# Fitting a nanobody to the helices and strands of a bacterial toxin

A tryptophan, the largest of the standard side chains, sits on a helix of this toxin from Bacteroidota. Around it lie more helical surface and some neighbouring strands, with a mix of oily, polar and charged residues. The binder is a nanobody, a single antibody domain with loops called CDR1, CDR2 and CDR3.

The target sequence, possibly just one domain of the toxin: MANFKFTNKAVEDLSKIWDYTFEVWSERQADIYYESLISDCQKIADNTSLGKNYDGITQNLLGIKSNRHIIFYRSLNDNHVEIARILHERMDLKKKINE

The starting nanobody: EVQLVESGGGLVQPGGSLRLSCAASGRSFSHLSVAWFRQAPGQEREFVAGITRFGGITLYADSVRGRFTNSRDNSKNTLYLQMNSLRAEDTAVYYCAATSYYVNTPEQFRRLMEYWGQGTLVTVSS

Backbone model:
């Protein structure tokens, strides 16, 4: 089974998503949304070719839509993936990733 | 990088209790999966208890379930292991460990820990 880990920025992204969902909806909805994102991260790790190429934003960046967010990632060595960012699809993705 | 420092080990009689602490520094503690491991002389290091990221699921080795309670205080960047009903076979050096990998099973905890403390000795003896 392939593995994934988060950059510090991806962790901050995920924490903000959880907090927002908790504030607007509920703790239960925040947990459900979080678990959905984690499930998609596992699917990415198991098949890294699922994502679209985002080389136009930065080199070797892949991305896949998960709910209303895009999970940006890179393949590391064999069976390891780094989750680089998790950004809302309506954000200025190029600006946010290059911050 | 994360630095982990264990404390609270010592000598205790069978049936007694100890509380271990692990102070973390460097990175936000809430963003890590954290665990306790132990190693008795001549044995491989074994998983004792783990907490997944975001204060989710707490996992225990069968040998300690019901006797040990693993918890964390993200405001203090501290992981705790409350050990009750201690037995001679609990004698070991106890290690705190952490990772930025997502981990959800004892196997993943064993394989993917990135940061380790230096350990604290627990001796359970009459």
């Amino acid at each position: 089974m392939a593995n994934f880990k988060f950059t510090n920025k991806a962790v901050e992204d995920l924490s903000k998503i959880w907090d927002y969902t908790f504030e607007v909806w509920s703790e239960r909805q925040a947990d459900i949304y979080y678990e959905s994102l984690i499930s998609d991260c596992q699917k990415i790790a198991d098949n890294t070719s699922l994502g679209k190429n985002y080389d136009g934003i930065t080199q070797n960046l892949l991305g896949i839509k998960s709910n209303r967010h895009i999970i940006f990632y890179r393949s590391l060595n064999d069976n390891h993936v780094e989750i680089a960012r998790i950004l809302h699809e309506r954000m200025d993705l190029k600006k946010k990733i290059n911050e | 990088e994360v630095q982990l420092v264990e404390s609270g080990g010592g000598l205790v009689q069978p049936g007694g209790s100890l509380r271990l602490s692990c102070a973390a520094s460097g990175r936000s503690f809430s963003h890590l999966s954290v665990a306790w491991f132990r190693q008795a002389p001549g044995q491989e290091r074994e998983f004792v208890a783990g907490i997944t990221r975001f204060g989710g699921i707490t996992l225990y080795a069968d040998s300690v379930r019901g006797r040990f309670t693993n918890s964390r205080d993200n405001s203090k960047n501290t992981l705790y292991l409350q050990m009750n009903s201690l037995r001679a076979e609990d004698t070991a050096v106890y290690y705190c460990a952490a990772t930025s990998y997502y981990v959800n099973t004892p196997e993943q905890f064993r394989r993917l820990m990135e940061y380790w403390g230096q350990g604290t000795l627990v001796t359970v003896s009459s």

All the structures and effects on binding described here come from computer prediction, not from bench experiments. Residues are numbered sequentially along each chain, without an antibody numbering scheme. Each step mutates the current lead, the best design so far, and is compared with it. The first lead is the starting nanobody, which the model cannot place on the toxin with confidence.

## CDR3, with a detour to CDR1

Do S100Q, Q108T and R111H, all in CDR3, make a better or a worse binder? A worse one, by prediction. They lengthen one polar side chain, shorten another and replace a positive charge with a mostly neutral ring. Neither version has a reliable pose, so contacts cannot explain the difference.

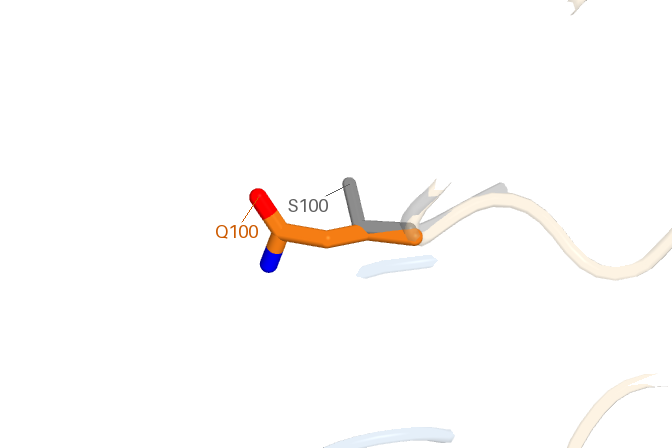
S100Q, with the old binder laid onto the new pose and no target residue near enough to draw; close-ups show old side chains in gray, new ones in orange and target residues in blue. Only one of the repeated predictions is pictured each time, with dashes for its possible hydrogen bonds; the text goes by what most predictions agree on, which may be fewer bonds.

Does the pair Q108H and R111K favour binding? The model says it disfavours it. This time lysine preserves the charge at binder position 111, but the placement remains uncertain and the cause unclear.

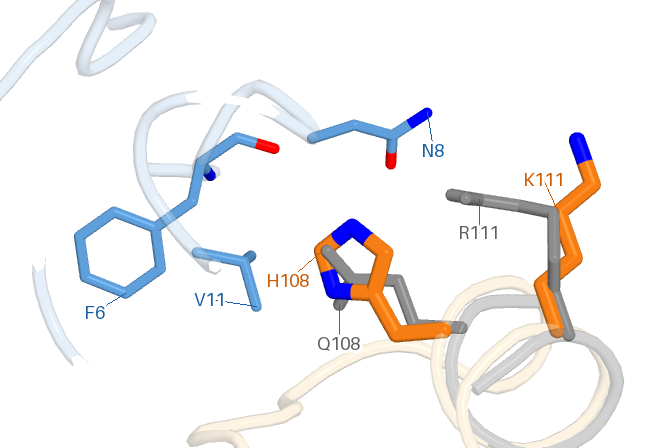
Q108H and R111K near target F6, N8 and V11, with the old binder laid onto the new pose.

Is a variant with H31V in CDR1, plus S100I and Y101W in CDR3, predicted to improve on the current lead? No, it is a step backward. All three mutations add hydrophobic character, which can help when there is a matching surface to bury it against. Here no convincing fit emerges.

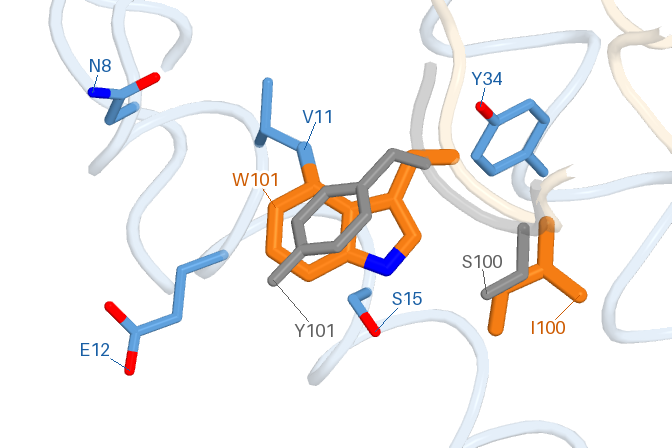
Y101W and S100I near target N8, V11, E12, S15 and Y34, with the old binder laid onto the new pose.

Which way do S100T and L112A move predicted binding? Downward. Threonine adds a methyl group while keeping the hydroxyl, and alanine removes most of a leucine. Again there is no dependable interface to interpret.

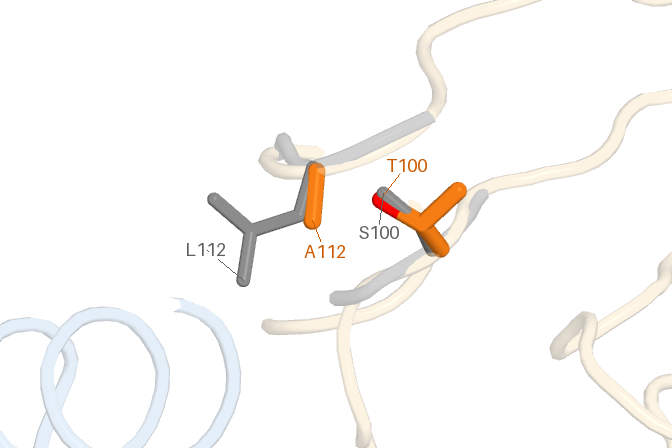
S100T and L112A, with the old binder laid onto the new pose and no target residue within drawing range.

What about S100A, Y101F and Y102V: better or worse? Worse, the model predicts. This stretch of CDR3 loses its hydroxyl groups and one aromatic ring, and the nanobody still finds no settled position. The starting sequence remains the current lead.

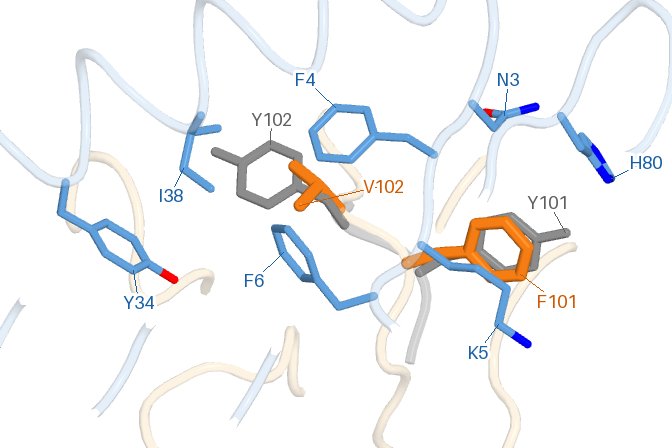
Y101F and Y102V among target N3, F4, K5, F6, Y34, I38 and H80.

## CDR2 and the target's helices

Do R27N in CDR1, with F54L and G55R in CDR2, favour binding? They favour it strongly in the prediction, and all three are carried forward. A confident pose now appears. The binder's L54 rests against target S15 and Y34, while its R55 lies against the tryptophan, W18, and forms a salt bridge with target D31.

Arginine suits such a spot because its long stem and flat, charged tip can lie along an aromatic ring while pairing with a nearby acid. That makes G55R a plausible driver, though the mutations arrive together and none can claim the credit. The binder's N27 makes no consistent contact.

The pose also reveals what CDR3 does. The backbone of S100 hydrogen bonds to the backbone of target F6, and Y101 nestles among the strand residues N3, F4, K5 and H80.

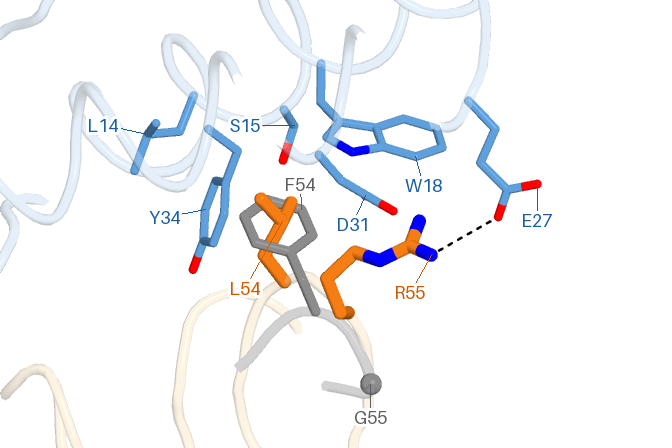
F54L and G55R with target L14, S15, W18, E27, D31 and Y34.

Is R55M with L112Y predicted to beat this new lead? No, it falls behind, and the nanobody docks differently. Methionine is long but uncharged, and M55 touches target I38 in place of W18 and D31. Binder position 112 moves from target N3 to N8, V11 and E12, hydrogen bonding to E12. Those new contacts apparently do not make up for the arrangement they replace.

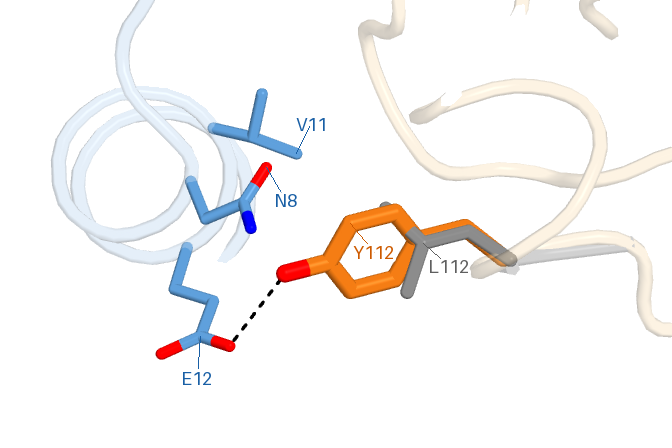
L112Y beside target N8, V11 and E12, with the old binder laid onto the new pose.

Where do N27D, R55S and Y101W take predicted binding? Down. The binder's S55 only grazes target Y34, leaving W18 and the D31 salt bridge behind. W101 keeps the tyrosine's packing partners but drops its hydrogen bond to target H80, and the backbone bond between binder S100 and target F6 also disappears. D27, like the asparagine before it, has no steady partner. Losses in either CDR2 or CDR3 could account for the decline.

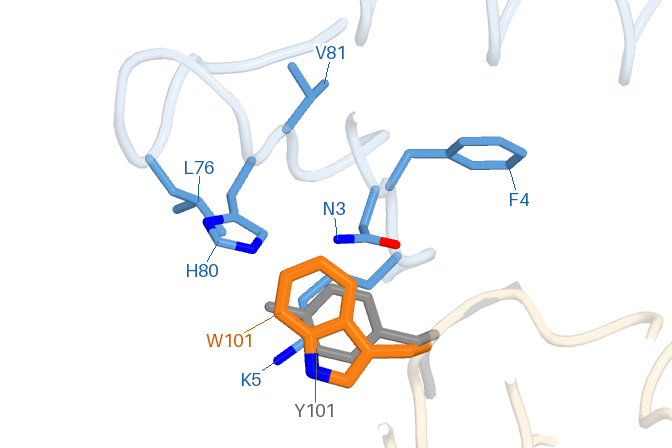
Y101W with target N3, F4, K5, L76, H80 and V81.

## Position 101 and the target's strands

Do Y101A and L112P give a better or a worse binder? A much worse one is predicted, and the model can no longer place it confidently. Alanine cannot fill the tyrosine's space along the target strands or bond to H80 through its side chain. Proline replaces a leucine that leaned on target N3, and its restricted backbone may also distort CDR3.

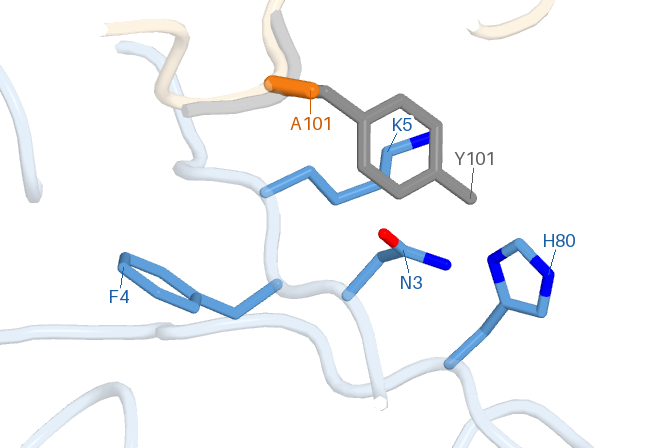
Y101A near target N3, F4, K5 and H80, with the variant laid onto the earlier design's pose.

Does combining R55Y and Y101L favour binding? It heavily disfavours it in the model, which again loses the pose. Tyrosine at 55 offers target W18 a ring but offers D31 no charge. Leucine at 101 retains some bulk but has no polar group for target H80. Removing polar links on both the helices and the strands may be too costly.

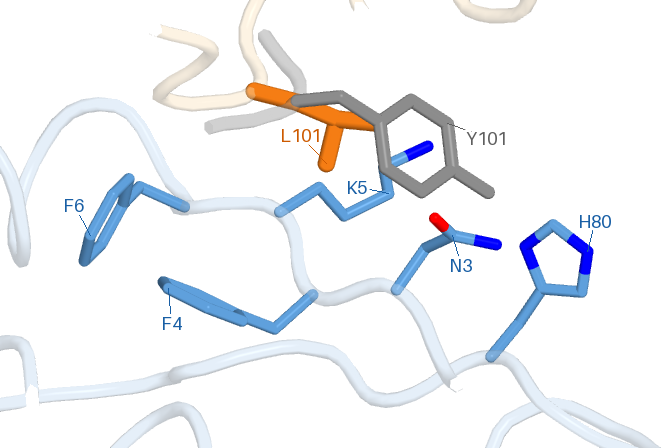
Y101L near target N3, F4, K5, F6 and H80, with the variant laid onto the earlier design's pose.

Is the variant with R53W and Y101N predicted to improve on the current lead? Yes, and both mutations are kept. The binder's R53 lay against target F6 and V11, and W53 extends that contact to L14. These residues are all hydrophobic, so a broad, uncharged ring is probably a better match than arginine.

N101 gives up much of the tyrosine's packing, but it still touches target K5 and hydrogen bonds to H80. Elsewhere, binder N27 gains a hydrogen bond to target N8. The contacts point toward W53 as the source of the gain, although it is not tested alone.

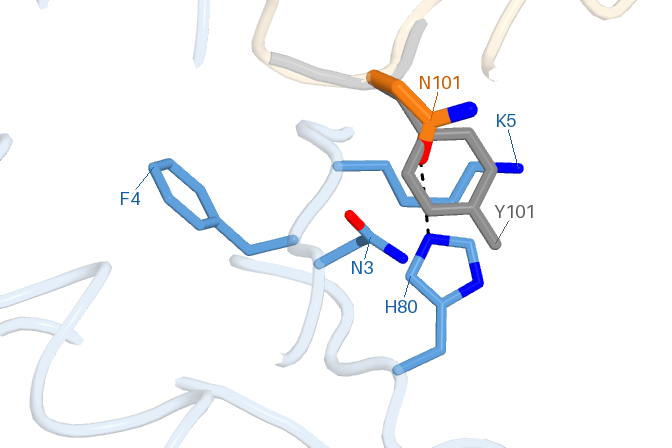
Y101N with target N3, F4, K5 and H80.

## The loops across helices and strands

In what direction do L54E, S100R and Y102T move predicted binding? Sharply downward, leaving no trustworthy pose. In the current lead, L54 sits against target S15, W18 and Y34, a largely aromatic setting ill suited to glutamate's charge. Binder S100 and Y102 pair their backbones with target F6 and F4, much as neighbouring strands do in a sheet. Arginine may crowd that pairing, and threonine cannot match the reach of Y102 across target F4, F6 and I38.

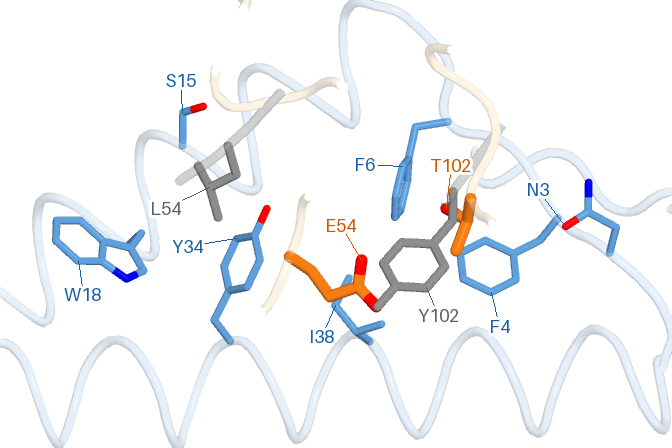
Y102T and L54E with target N3, F4, F6, S15, W18, Y34 and I38.

Do R55W and L112H turn the current lead into a better or a worse binder? A far worse one, by prediction, with no clear placement. In the lead, R55 now forms salt bridges with both E27 and D31 on the target while lying against W18. Tryptophan supplies surface but no charge for those acids. The leucine touching target N3 is replaced too, so the blame cannot be divided.

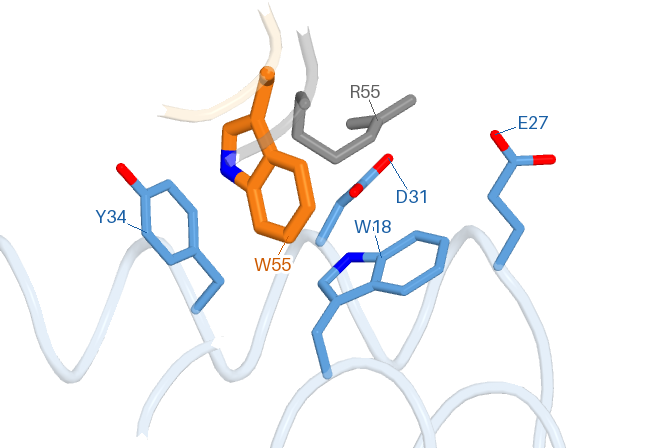
R55W with target W18, E27, D31 and Y34.

Do H31N, R55S and S100L favour binding or disfavour it? The prediction disfavours them strongly, and the pose becomes uncertain. The binder's H31 had covered target N8, V11 and E12, with a hydrogen bond to E12, and asparagine offers less surface. Serine at 55 lacks arginine's reach and charge, while leucine at 100 adds bulk where the backbones meet. Any of these could contribute.

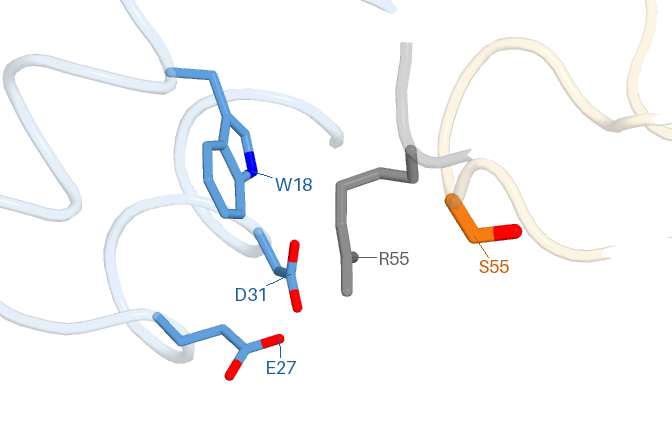
R55S near target W18, E27 and D31, with the variant laid onto the earlier design's pose.

Are L54F and N101Y, both returns to the starting residues, a predicted improvement? Yes, and this variant becomes the current lead. The binder's F54 loses leucine's contact with target S15 but sets an aromatic ring against W18 and Y34. Y101 recovers its packing on target N3, F4 and H80 while keeping the K5 contact and the H80 hydrogen bond. In CDR1, H31 switches its hydrogen bond from target E12 to N8, and N27 lets go of N8.

The result suggests that a mutation can ride along in a successful combination without helping, as L54 or N101 may have done.

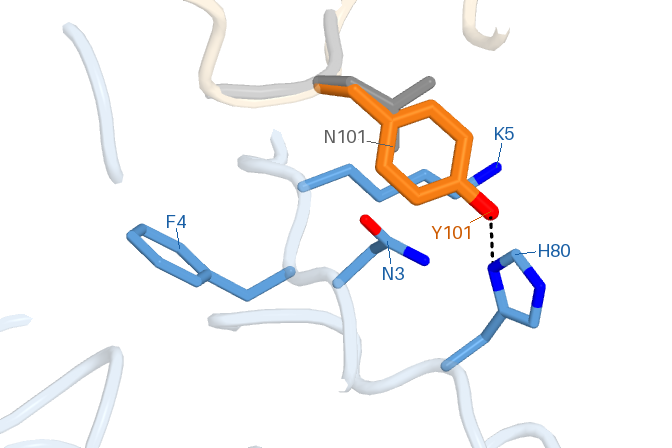
N101Y with target N3, F4, K5 and H80.

Which way do R55V and Y101E shift predicted binding? Steeply downward. The binder's V55 has no lasting target contact, so the W18 packing and the salt bridges to E27 and D31 are gone. E101 hydrogen bonds to target N3 and H80 and touches K5, but no longer packs against N3 or F4. In CDR1, N27 bonds to target N8 again, while H31 trades its N8 bond for one to E12 and loses its packing there. The new hydrogen bonds seem to be poor compensation for the lost salt bridges and packing.

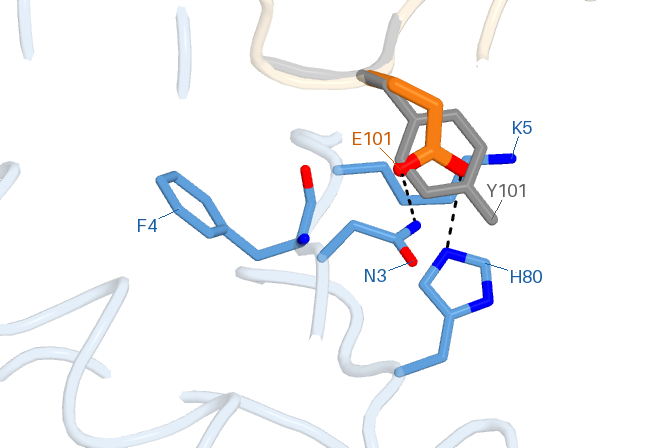
Y101E with target N3, F4, K5 and H80.

## The whole interface

The best design overall is the one produced by L54F and N101Y. It differs from the start only by R27N, R53W and G55R, yet it has a confident modelled interface and is predicted to bind far better.

Its sequence: EVQLVESGGGLVQPGGSLRLSCAASGNSFSHLSVAWFRQAPGQEREFVAGITWFRGITLYADSVRGRFTNSRDNSKNTLYLQMNSLRAEDTAVYYCAATSYYVNTPEQFRRLMEYWGQGTLVTVSS

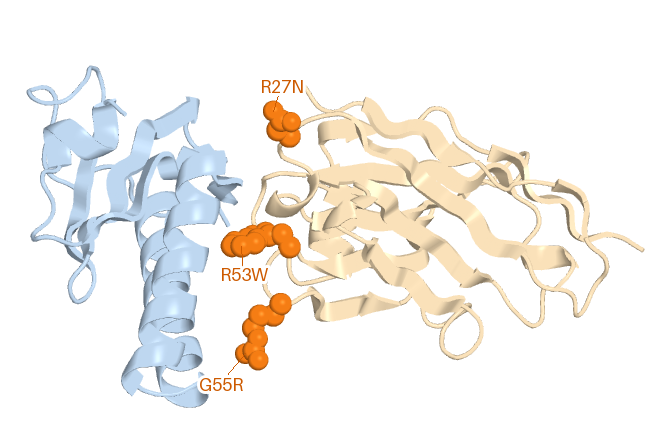
The final complex, with the target in pale blue, the binder in pale orange and side chains that differ from the start as orange spheres.

On the target's helices, the predictions favour a CDR2 with a large hydrophobic residue at 53, where tryptophan covers V11 and L14, and phenylalanine at 54 against W18 and Y34, with leucine also tolerated. At 55 they favour arginine, which combines packing on W18 with salt bridges to E27 and D31. Every variant that replaces this arginine fares worse, though each carries other mutations. In CDR1, H31 supplies a polar ring against target N8, V11 and E12.

Along the strands, the predictions favour a CDR3 that pairs its backbone with target F4 and F6, using a small serine at 100 and tyrosine at 102, whose ring also reaches I38. At 101, tyrosine offers both broad packing and a hydrogen bond to target H80. Binder R111 and L112 meet target N3, and E114 forms a salt bridge with K5.

The changes to avoid, as far as these combined mutations can show, are removing the positive charge at 55, putting an acid at 54, adding bulk at 100, shrinking the ring at 102, and choosing a side chain at 101 that gives up the bond to H80.